Q: The target is an HPt domain-containing protein from an unclassified Duganella, possibly just one domain of it: MATPVDPAFHDRLQVLRDKYAASVPERMAAIRDALVLCQGSLIPSHIEQLHHALHSVAGSAGSFGLAPLGDEARRIEQMVRGVLEAGAPWFGIEAAIHTLLQWADKDFGAGKIAAHD

The starting binder is an antibody Fv, numbered sequentially along each chain: VH: EVQLQESGPSLVKPSQTLSLTCSVTGDSITRGYWSWIRKFPGNKLEYMGYISYSGSTNYHPSLKSRISITRDTSKNQYYLQLNSVTTEDTATYYCARYPFAYWGQGTSVTVSS VL: DIVLTQSPATLSVTPGDSVSLSCRASQSVSSSLHWYQQKSHESPRLLIKYASTRESGIPSRFSGSGSGTDFTLSINSVETEDFGMYFCQQIFTEPFTFGGGTKLEIK

Modelled complex:
């Protein structure tokens, strides 16, 4: 069905954004699980799984109105890529992820990651 | 830019140990993951294993009983030792850094009586 | 170990032809698959990383597609410098296995 009425189009966009926001806990769980793999053994395949989980959020969150979440995921993703591609130290990545996870959990209790907070 | 260069003997006798050196410039081997890969006659590539930034190793299961990868961080070099070689170990040996955008030029090793 | 099967083993073409090379994995490797070119007496050259991302400096006639178990390297309008061996490699899990290769040769 085409979008013949502006109000109906706005409602459909909001439904998509709400769906994405509802998926954030699952996306954070994927990042947490991949971090646990790295903590058990810091090998390239585990680090790649962490990279993929961060990349997924970095590539999508901004499109659904959660740019701060996407931007922070992108920042951490670049740190992880540095470990894989440039041999950058792992130092600081766990703390950054724990901060991201705490922030997302706090904000998704209220159903949003605020762009203005 | 990272550069890798293999060195070592071109001829090894069966039952002996093959020992190769990878000399690295442009970055420290205390960063990243540093691999050995070989290409057999007939153009088949085999990933052999790596030594990590911390000195930990991971080996292809088929080679685990015969392979050792070690390093000397003061020389910025890492090494391959392959024990009990046979003619089937005849190959070109490459050093490479994960995720394999950077390779050495390769060194040809023949195992022959 | 994850086995990568490349087909065809040899592909004979005339410059200007467009070709597709196949790589099939014995289990899913997600998008963690790289493509390499290797010419005689040279080291492998990374062409495509993570199934579809061209490495810097690689001509746009090279492209990659696929995920899971089925992957394709495409070369639009083959040039004379493109002849040589092509390998796929999975970096999903250790050991990081290679395919058996496809030889691209002049018809």
């Amino acid at each position: 069905m085409a979008t013949p009425v502006d109000p109906a189009f706005h409602d459909r966009l909001q439904v998509l954004r709400d769906k994405y926001a509802a998926s954030v806990p699952e996306r954070m769980a994927a990042i947490r699980d991949a971090l646990v793999l790295c903590q058990g053994s810091l090998i390239p395949s585990h680090i790649e799984q962490l990279h993929h989980a961060l990349h997924s959020v970095a590539g999508s969150a901004g499109s659904f109105g959660l740019a701060p979440l996407g931007d922070e995921a992108r920042r951490i993703e670049q740190m992880v890529r540095g470990v894989l591609e440039a041999g950058a130290p792992w130092f600081g990545i766990e703390a950054a992820i724990h901060t991201l996870l705490q922030w997302a959990d706090k904000d998704f209790g209220a159903g949003k990651i605020a762009a203005h907070d | 830019e990272v550069q890798l260069q293999e060195s070592g003997p071109s001829l090894v006798k069966p039952s002996q140990t093959l020992s190769l050196t990878c000399s690295v410039t442009g970055d420290s081997i205390t960063r990243g993951y540093w691999s050995w890969i070989r290409k057999f006659p007939g153009n088949k590539l085999e990933y052999m294993g790596y030594i990590s930034y911390s000195g930990s190793t991971n080996y292809h299961p088929s080679l685990k009983s015969r392979i050792s990868i070690t390093r000397d961080t003061s020389k910025n070099q890492y090494y391959l030792q392959l024990n009990s070689v046979t003619t089937e170990d005849t190959a070109t040996y490459y050093c490479a850094r994960y995720p394999f955008a950077y390779w050495g030029q390769g060194t040809s090793v023949t195992v022959s009586s | 170990d994850i086995v990568l099967t490349q087909s065809p083993a040899t592909l004979s073409v005339t410059p200007g032809d467009s070709v597709s090379l196949s790589c099939r994995a014995s289990q899913s490797v997600s998008s963690s698959l790289h493509w390499y070119q290797q010419k005689s007496h040279e080291s492998p050259r990374l062409l495509i990383k993570y199934a579809s991302t061209r490495e810097s400096g690689i001509p746009s006639r090279f492209s990659g597609s696929g995920s899971g178990t089925d992957f394709t390297l495409s070369i639009n309008s083959v040039e004379t410098e493109d002849f040589g061996m092509y390998f796929c490699q999975q970096i999903f899990t250790e050991p990081f296995t290679f395919g058996g290769g496809t030889k691209l040769e002049i018809k």

Where do they meet?

A: On the target's helical residues Pro44, Ser45, Ile47, Glu48, Leu84 and Glu85, and loop residues Leu42, Ile43 and Gly87. Every structure and outcome here is computed, and none is measured.

Q: The first round is light-chain Y50R. Does it reduce affinity?

A: No, it raises predicted affinity and becomes the working design. In CDR-L2, Tyr50 hydrogen-bonds to target Glu48, whereas arginine forms salt bridges with target Glu48 and Glu85. A long, positive side chain appears to suit this acidic patch.

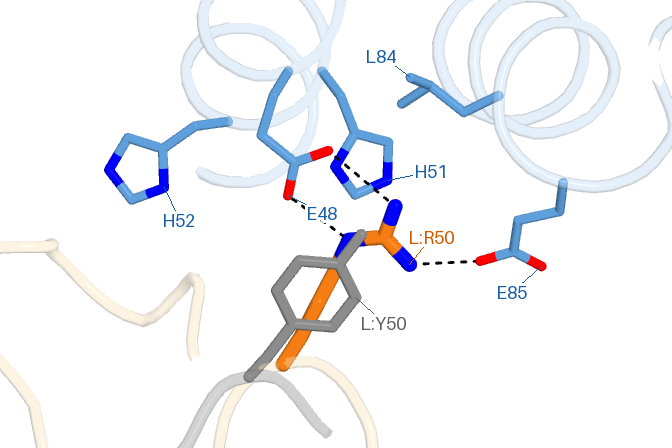
Light-chain Y50R near target Glu48 and Glu85, with the old side chain gray, the new one orange and target residues blue. Throughout, dashed lines are the polar contacts of just the one model drawn; some don't hold up in repeat predictions, and the text doesn't count them.

Q: Any penalty from heavy-chain R31I?

A: Yes, a predicted penalty, so arginine stays. Both side chains lie against target Gly87 from CDR-H1, so the contacts don't explain the drop.

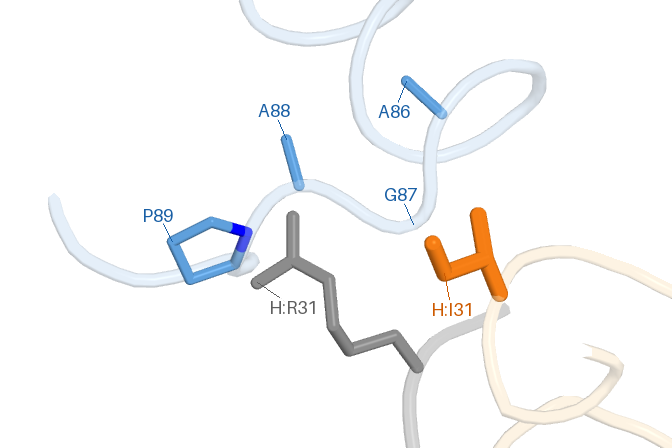
Heavy-chain R31I beside target Ala86 and Gly87.

Q: Would heavy-chain Y98N with light-chain I91L bind better or worse than the working design?

A: Far worse, in the prediction, and neither is kept. In CDR-H3, Tyr98 touches target Pro44 and Leu84 and hydrogen-bonds to target Glu48, which light-chain Ile91 only grazes. The variant cannot be placed reliably. Lost hydrophobic bulk at 98 may matter, but the changes aren't separated.

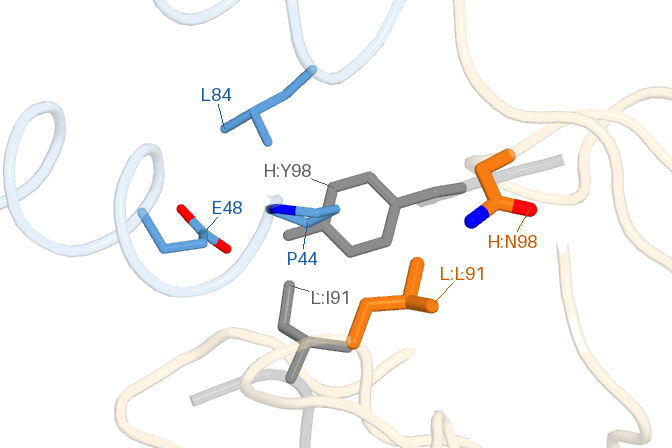
Heavy-chain Y98N and light-chain I91L near target Pro44, Glu48 and Leu84.

Q: Is heavy-chain G32E with light-chain I91N better, worse or the same?

A: Far worse, as modelled; both are dropped. Gly32 skims target Gly87 and Ile91 skims target Glu48, while the variant finds no convincing fit. Glutamate may crowd the target's loop, though either change could be responsible.

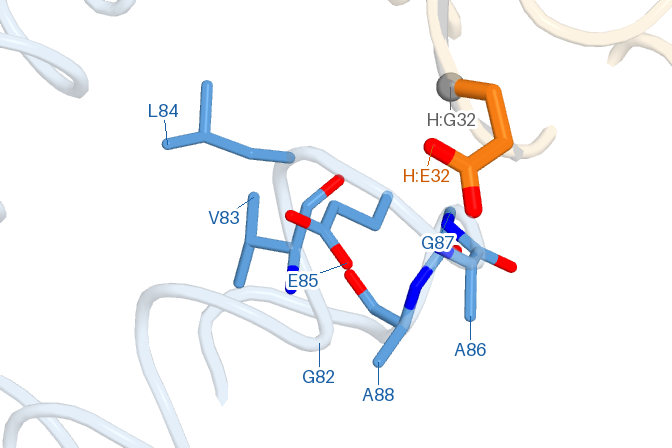
Heavy-chain G32E, laid onto the earlier pose, near target Glu85 and Gly87.

Q: Would heavy-chain Y33F and Y53L with light-chain E94D be a gain or a loss?

A: A large predicted loss, with no trustworthy pose, so none stays. Tyr33 hydrogen-bonds to the target's Leu42 backbone, which phenylalanine cannot do. Tyr53 brushes that same leucine, and Glu94 hydrogen-bonds to target Ser45. The blame can't be apportioned.

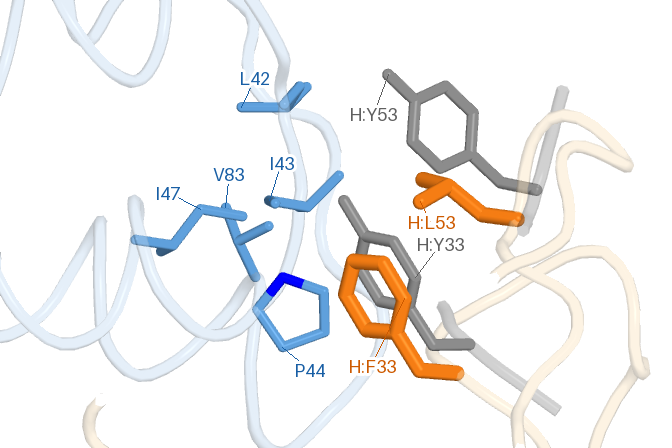
Heavy-chain Y33F and Y53L near target Leu42, Pro44 and Ile47.

Q: Does heavy-chain Y53R alone make a weaker binder?

A: Yes, far weaker by prediction, and it is discarded. In CDR-H2, Tyr53 only brushes target Leu42, yet the arginine variant has no dependable placement. Charge may be unwelcome in this nonpolar spot, but so faint a contact hardly explains the result.

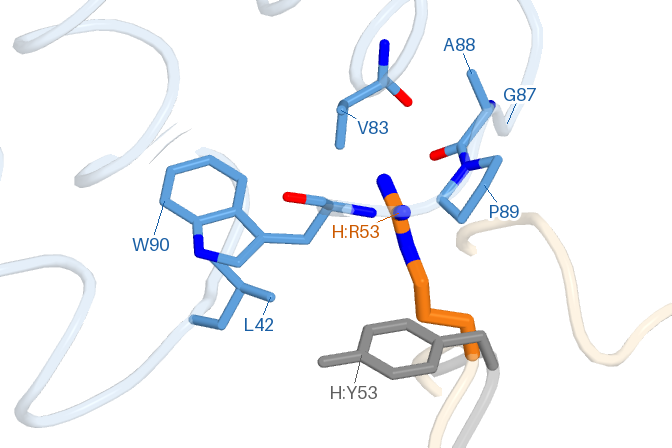
Heavy-chain Y53R, laid onto the earlier pose, near target Leu42 and Pro89.

Q: Does heavy-chain Y33T reduce affinity?

A: Yes, computed affinity falls sharply, so tyrosine stays. Besides its hydrogen bond, the ring rests against target Pro44 and Ile47. Threonine gives no reliable pose, probably being too short to cover that hydrophobic surface.

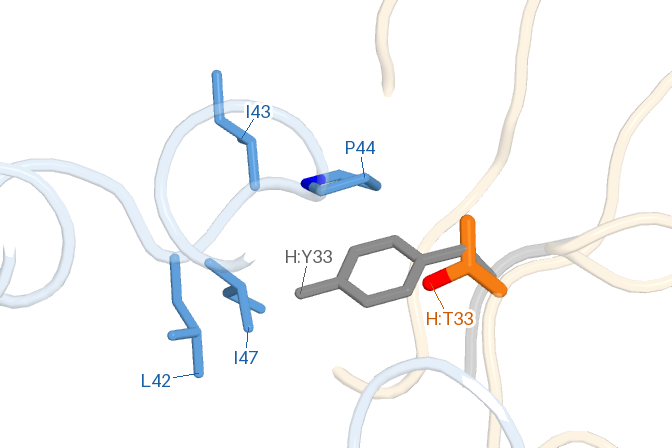
Heavy-chain Y33T, laid onto the earlier pose, near target Leu42, Pro44 and Ile47.

Q: Any penalty from light-chain R54L?

A: Essentially none is predicted, and no bonus either, so the working design stands. Neither residue makes lasting contact with the target from this CDR-L2 position.

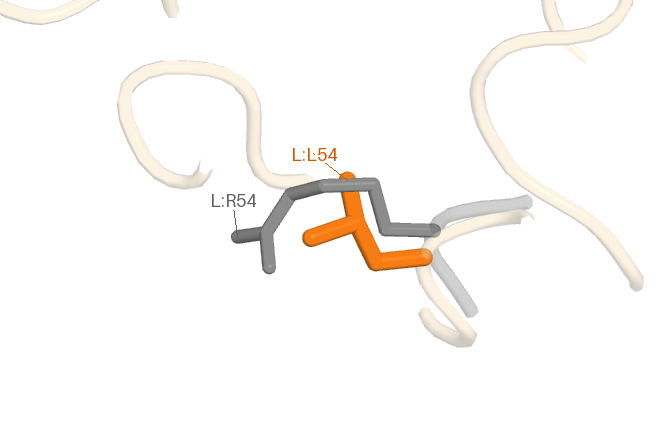
Light-chain R54L, with no target residue close enough to draw.

Q: Would heavy-chain Y33V with light-chain R50K bind better or worse?

A: Predicted binding drops steeply, and both are set aside. Valine removes the ring over target Pro44, while lysine keeps the charge facing target Glu48 and Glu85. No credible pose emerges. Given Y33T, valine could account for this, leaving lysine's own effect unknown.

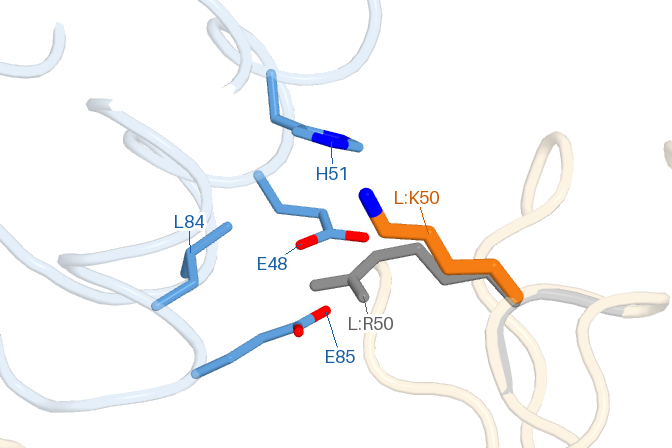
Light-chain R50K, laid onto the earlier pose, near target Glu48 and Glu85.

Q: Is light-chain S32Y better, worse or the same?

A: Much worse in the model, so serine stays. From CDR-L1, serine grazes target Glu48, while tyrosine presses against target Glu48 and Gln49. However, light-chain Arg50 loses its salt bridge to target Glu85, and light-chain Glu94 its snug fit against target Ser45. The ring seems to displace more useful contacts.

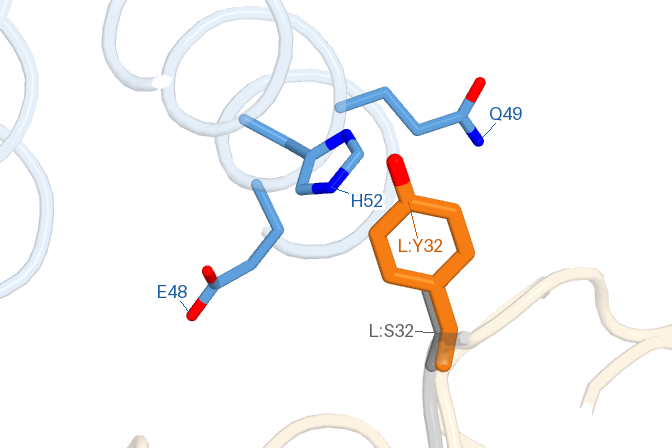
Light-chain S32Y near target Glu48 and Gln49, with the old binder laid onto the new pose.

Q: Would heavy-chain Y98L with light-chain S30Q be a gain or a loss?

A: A predicted gain, and both enter the working design. Leu98 retains contact with target Pro44 but gives up target Leu84 and the hydrogen bond to target Glu48, so that bond looks dispensable. Gln30 settles against target His52, which serine scarcely reaches. Heavy-chain Tyr33 now meets target Leu84, and light-chain Ser32 sits closer against target Glu48. Neither change can be credited alone.

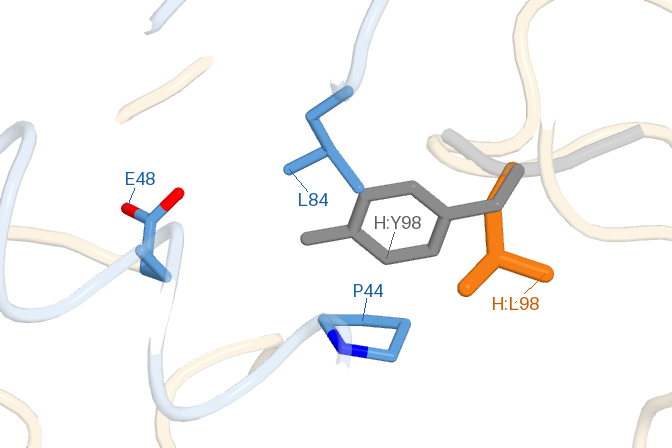
Heavy-chain Y98L near target Pro44, Glu48 and Leu84.

Q: Does light-chain E94D alone make a weaker binder?

A: Yes, much weaker as computed, so glutamate stays. In CDR-L3, Glu94 nestles against target Ser45 and hydrogen-bonds to its side chain and backbone. Aspartate keeps only the side-chain bond, and heavy-chain Tyr33 loses target Leu84. New contacts with target Gln49 and His52 don't compensate. The charge is unchanged, so reach appears to matter.

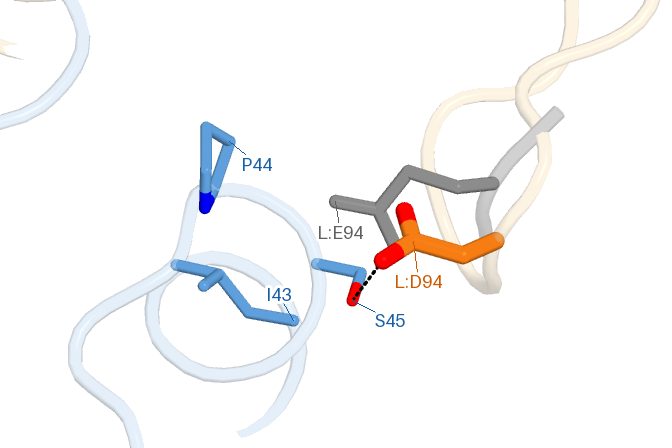
Light-chain E94D beside target Ser45.

Q: Do heavy-chain Y33W and L98F with light-chain S31V reduce affinity?

A: No, they raise predicted affinity, and all join the working design. Trp33 gives up target Leu84 and the hydrogen bond to target Leu42, but spreads across target Ile43, Pro44, Ile47 and Val83. Phe98 reaches target Leu84 as well as Pro44, and heavy-chain Arg31 gains a hydrogen bond to the target's Ala86 backbone. Val31, like serine, merely skims target His52. Fuller hydrophobic coverage plausibly helps, though this round doesn't separate the changes.

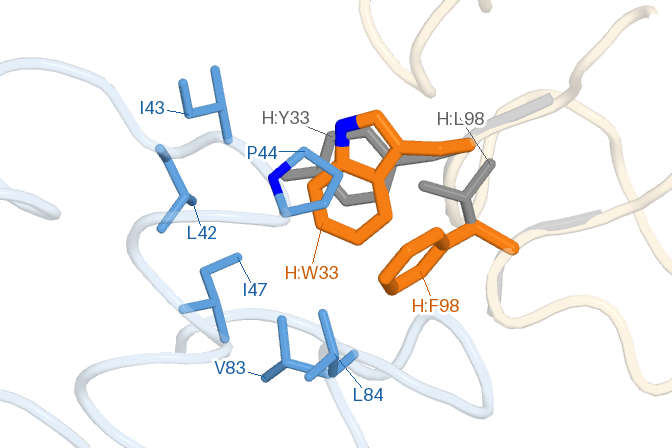
Heavy-chain Y33W and L98F near target Ile43, Pro44, Ile47, Val83 and Leu84.

Q: Any penalty from heavy-chain W33N?

A: Yes, a large predicted one, so tryptophan stays. Its broad contact around target Pro44 gives way to an uncertain pose. Small, polar asparagine presumably cannot cover that patch.

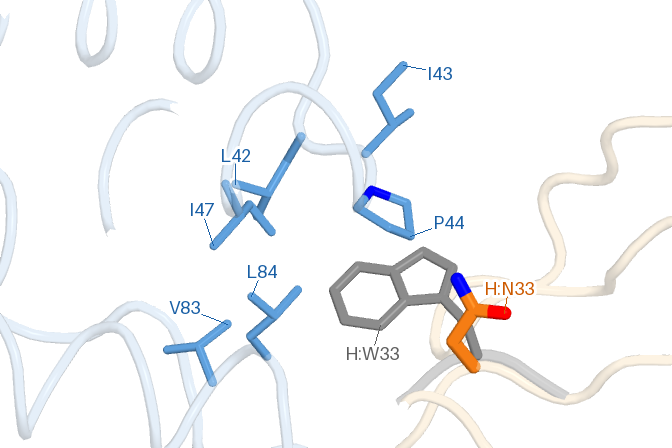
Heavy-chain W33N, laid onto the earlier pose, near target Pro44, Ile47 and Val83.

Q: Would heavy-chain Y50F and Y53M with light-chain F96L bind better or worse?

A: Far worse, by prediction; none is kept. Phe50 holds on to target Pro44 and adds target Ile43, but Met53 slips away from target Leu42, and Leu96 loses phenylalanine's contact with target Pro44. Despite small gains elsewhere, hydrogen bonds to the target's Ala86 and Ser45 backbones vanish. Losing a ring beside the proline may hurt, but that isn't isolated.

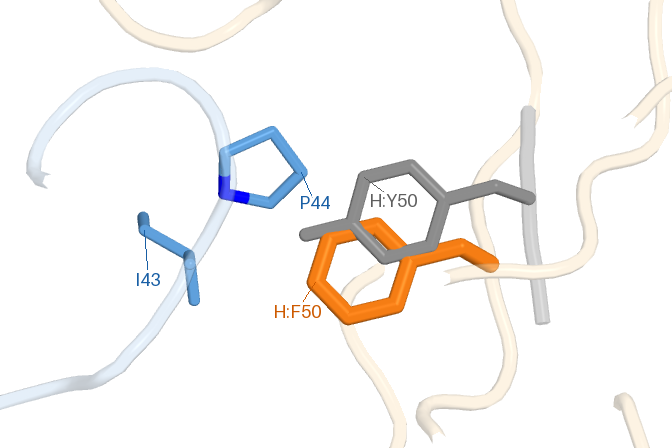
Heavy-chain Y50F beside target Ile43 and Pro44.

Q: Is light-chain F92S better, worse or the same?

A: About the same in the model, and it isn't carried forward. Either residue only grazes target Ser45, so this ring seems to add little. Heavy-chain Arg31 loses its bond to target Ala86 without evident cost.

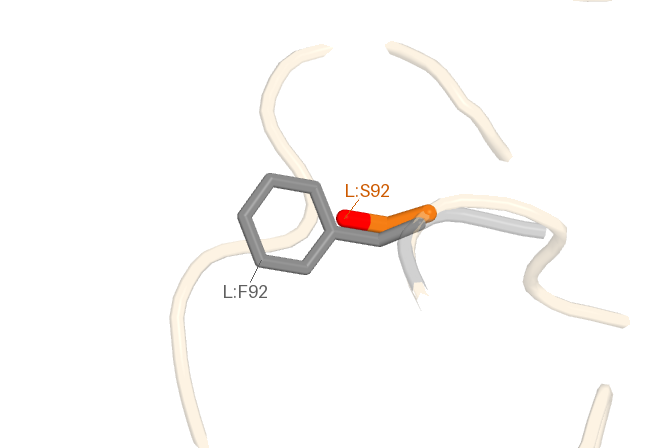
Light-chain F92S, with no target residue close enough to draw.

Q: Would heavy-chain W33Y be a gain or a loss?

A: A large predicted loss, so tryptophan stays. Tyrosine restores the hydrogen bond to target Leu42 and still meets target Pro44, but loses target Ile43, Ile47 and Val83. Light-chain Lys49 also loses its salt bridge to target Glu85. Tyrosine served earlier designs, but in this background broad coverage appears worth more than its hydrogen bond.

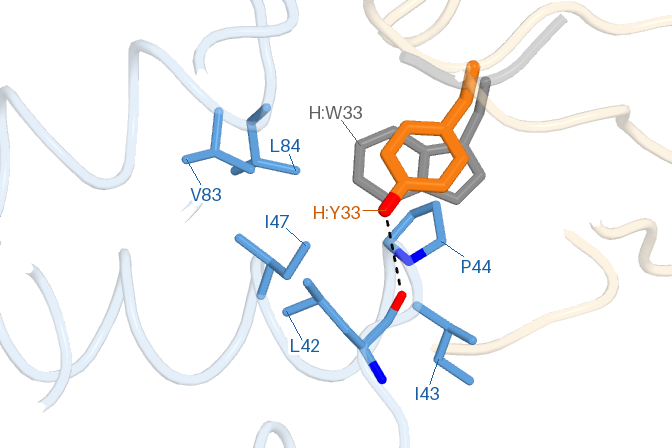
Heavy-chain W33Y near target Leu42, Ile43, Pro44, Ile47 and Val83.

Q: Do heavy-chain G32A and R97L with light-chain F92W make a weaker binder?

A: Yes, weaker as predicted, and all are dropped. Ala32 skims target Gly87 as glycine does, and Trp92 gains contact with target Glu48, Gln49 and His52. Leu97, however, forfeits arginine's hydrogen bond to the target's Glu85 backbone, a plausible but unproven cause.

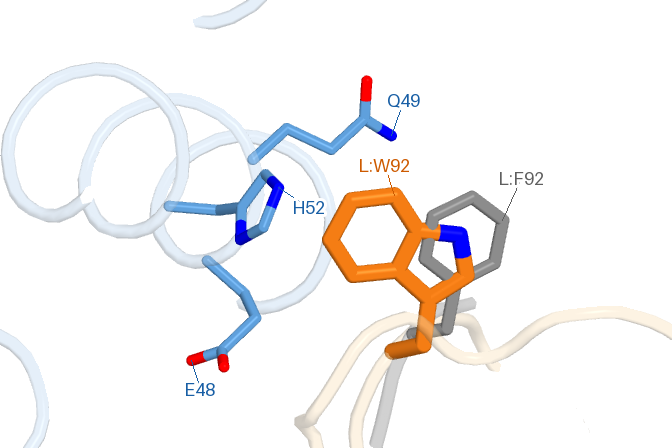
Light-chain F92W near target Glu48, Gln49 and His52.

Q: Which design comes out best?

A: The one carrying heavy-chain Y33W and Y98F with light-chain S30Q, S31V and Y50R. It is predicted to bind far better than the start, with a confidently modelled interface: VH: EVQLQESGPSLVKPSQTLSLTCSVTGDSITRGWWSWIRKFPGNKLEYMGYISYSGSTNYHPSLKSRISITRDTSKNQYYLQLNSVTTEDTATYYCARFPFAYWGQGTSVTVSS VL: DIVLTQSPATLSVTPGDSVSLSCRASQSVQVSLHWYQQKSHESPRLLIKRASTRESGIPSRFSGSGSGTDFTLSINSVETEDFGMYFCQQIFTEPFTFGGGTKLEIK

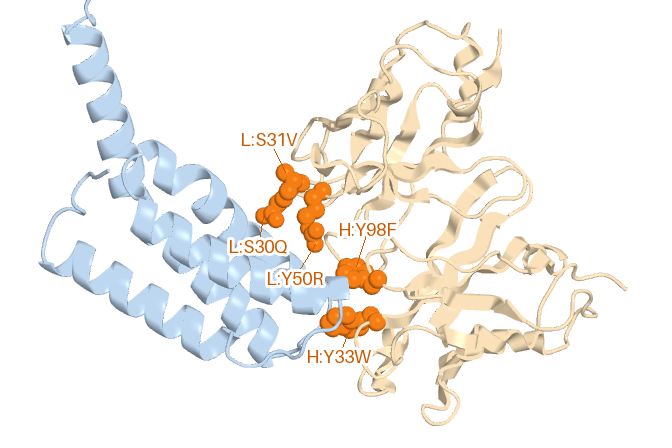
The final complex, with the target pale blue, the binder pale orange and side chains that differ from the start as orange spheres.

Q: What does this target want from a binder?

A: The predictions favor broad hydrophobic cover around target Pro44. Heavy-chain 33 does best as tryptophan, with a hydrophobic residue at heavy-chain 98 and rings at heavy-chain 50 and light-chain 96 alongside.

They also favor positive charge facing target Glu48 and Glu85, supplied by light-chain Arg50 and Lys49, although Arg50 lies close to the target's similarly charged Arg81. Light-chain 94 needs glutamate's reach to target Ser45. Light-chain Gln30 against target His52 and heavy-chain Arg97 against the target's Glu85 backbone look useful, though neither is changed on its own.

The predictions argue against small residues at heavy-chain 33, arginine at heavy-chain 53, isoleucine at heavy-chain 31, a bulky ring at light-chain 32 and a shorter acid at light-chain 94. Extra contacts at the edge are unlikely to pay if they disturb these central ones.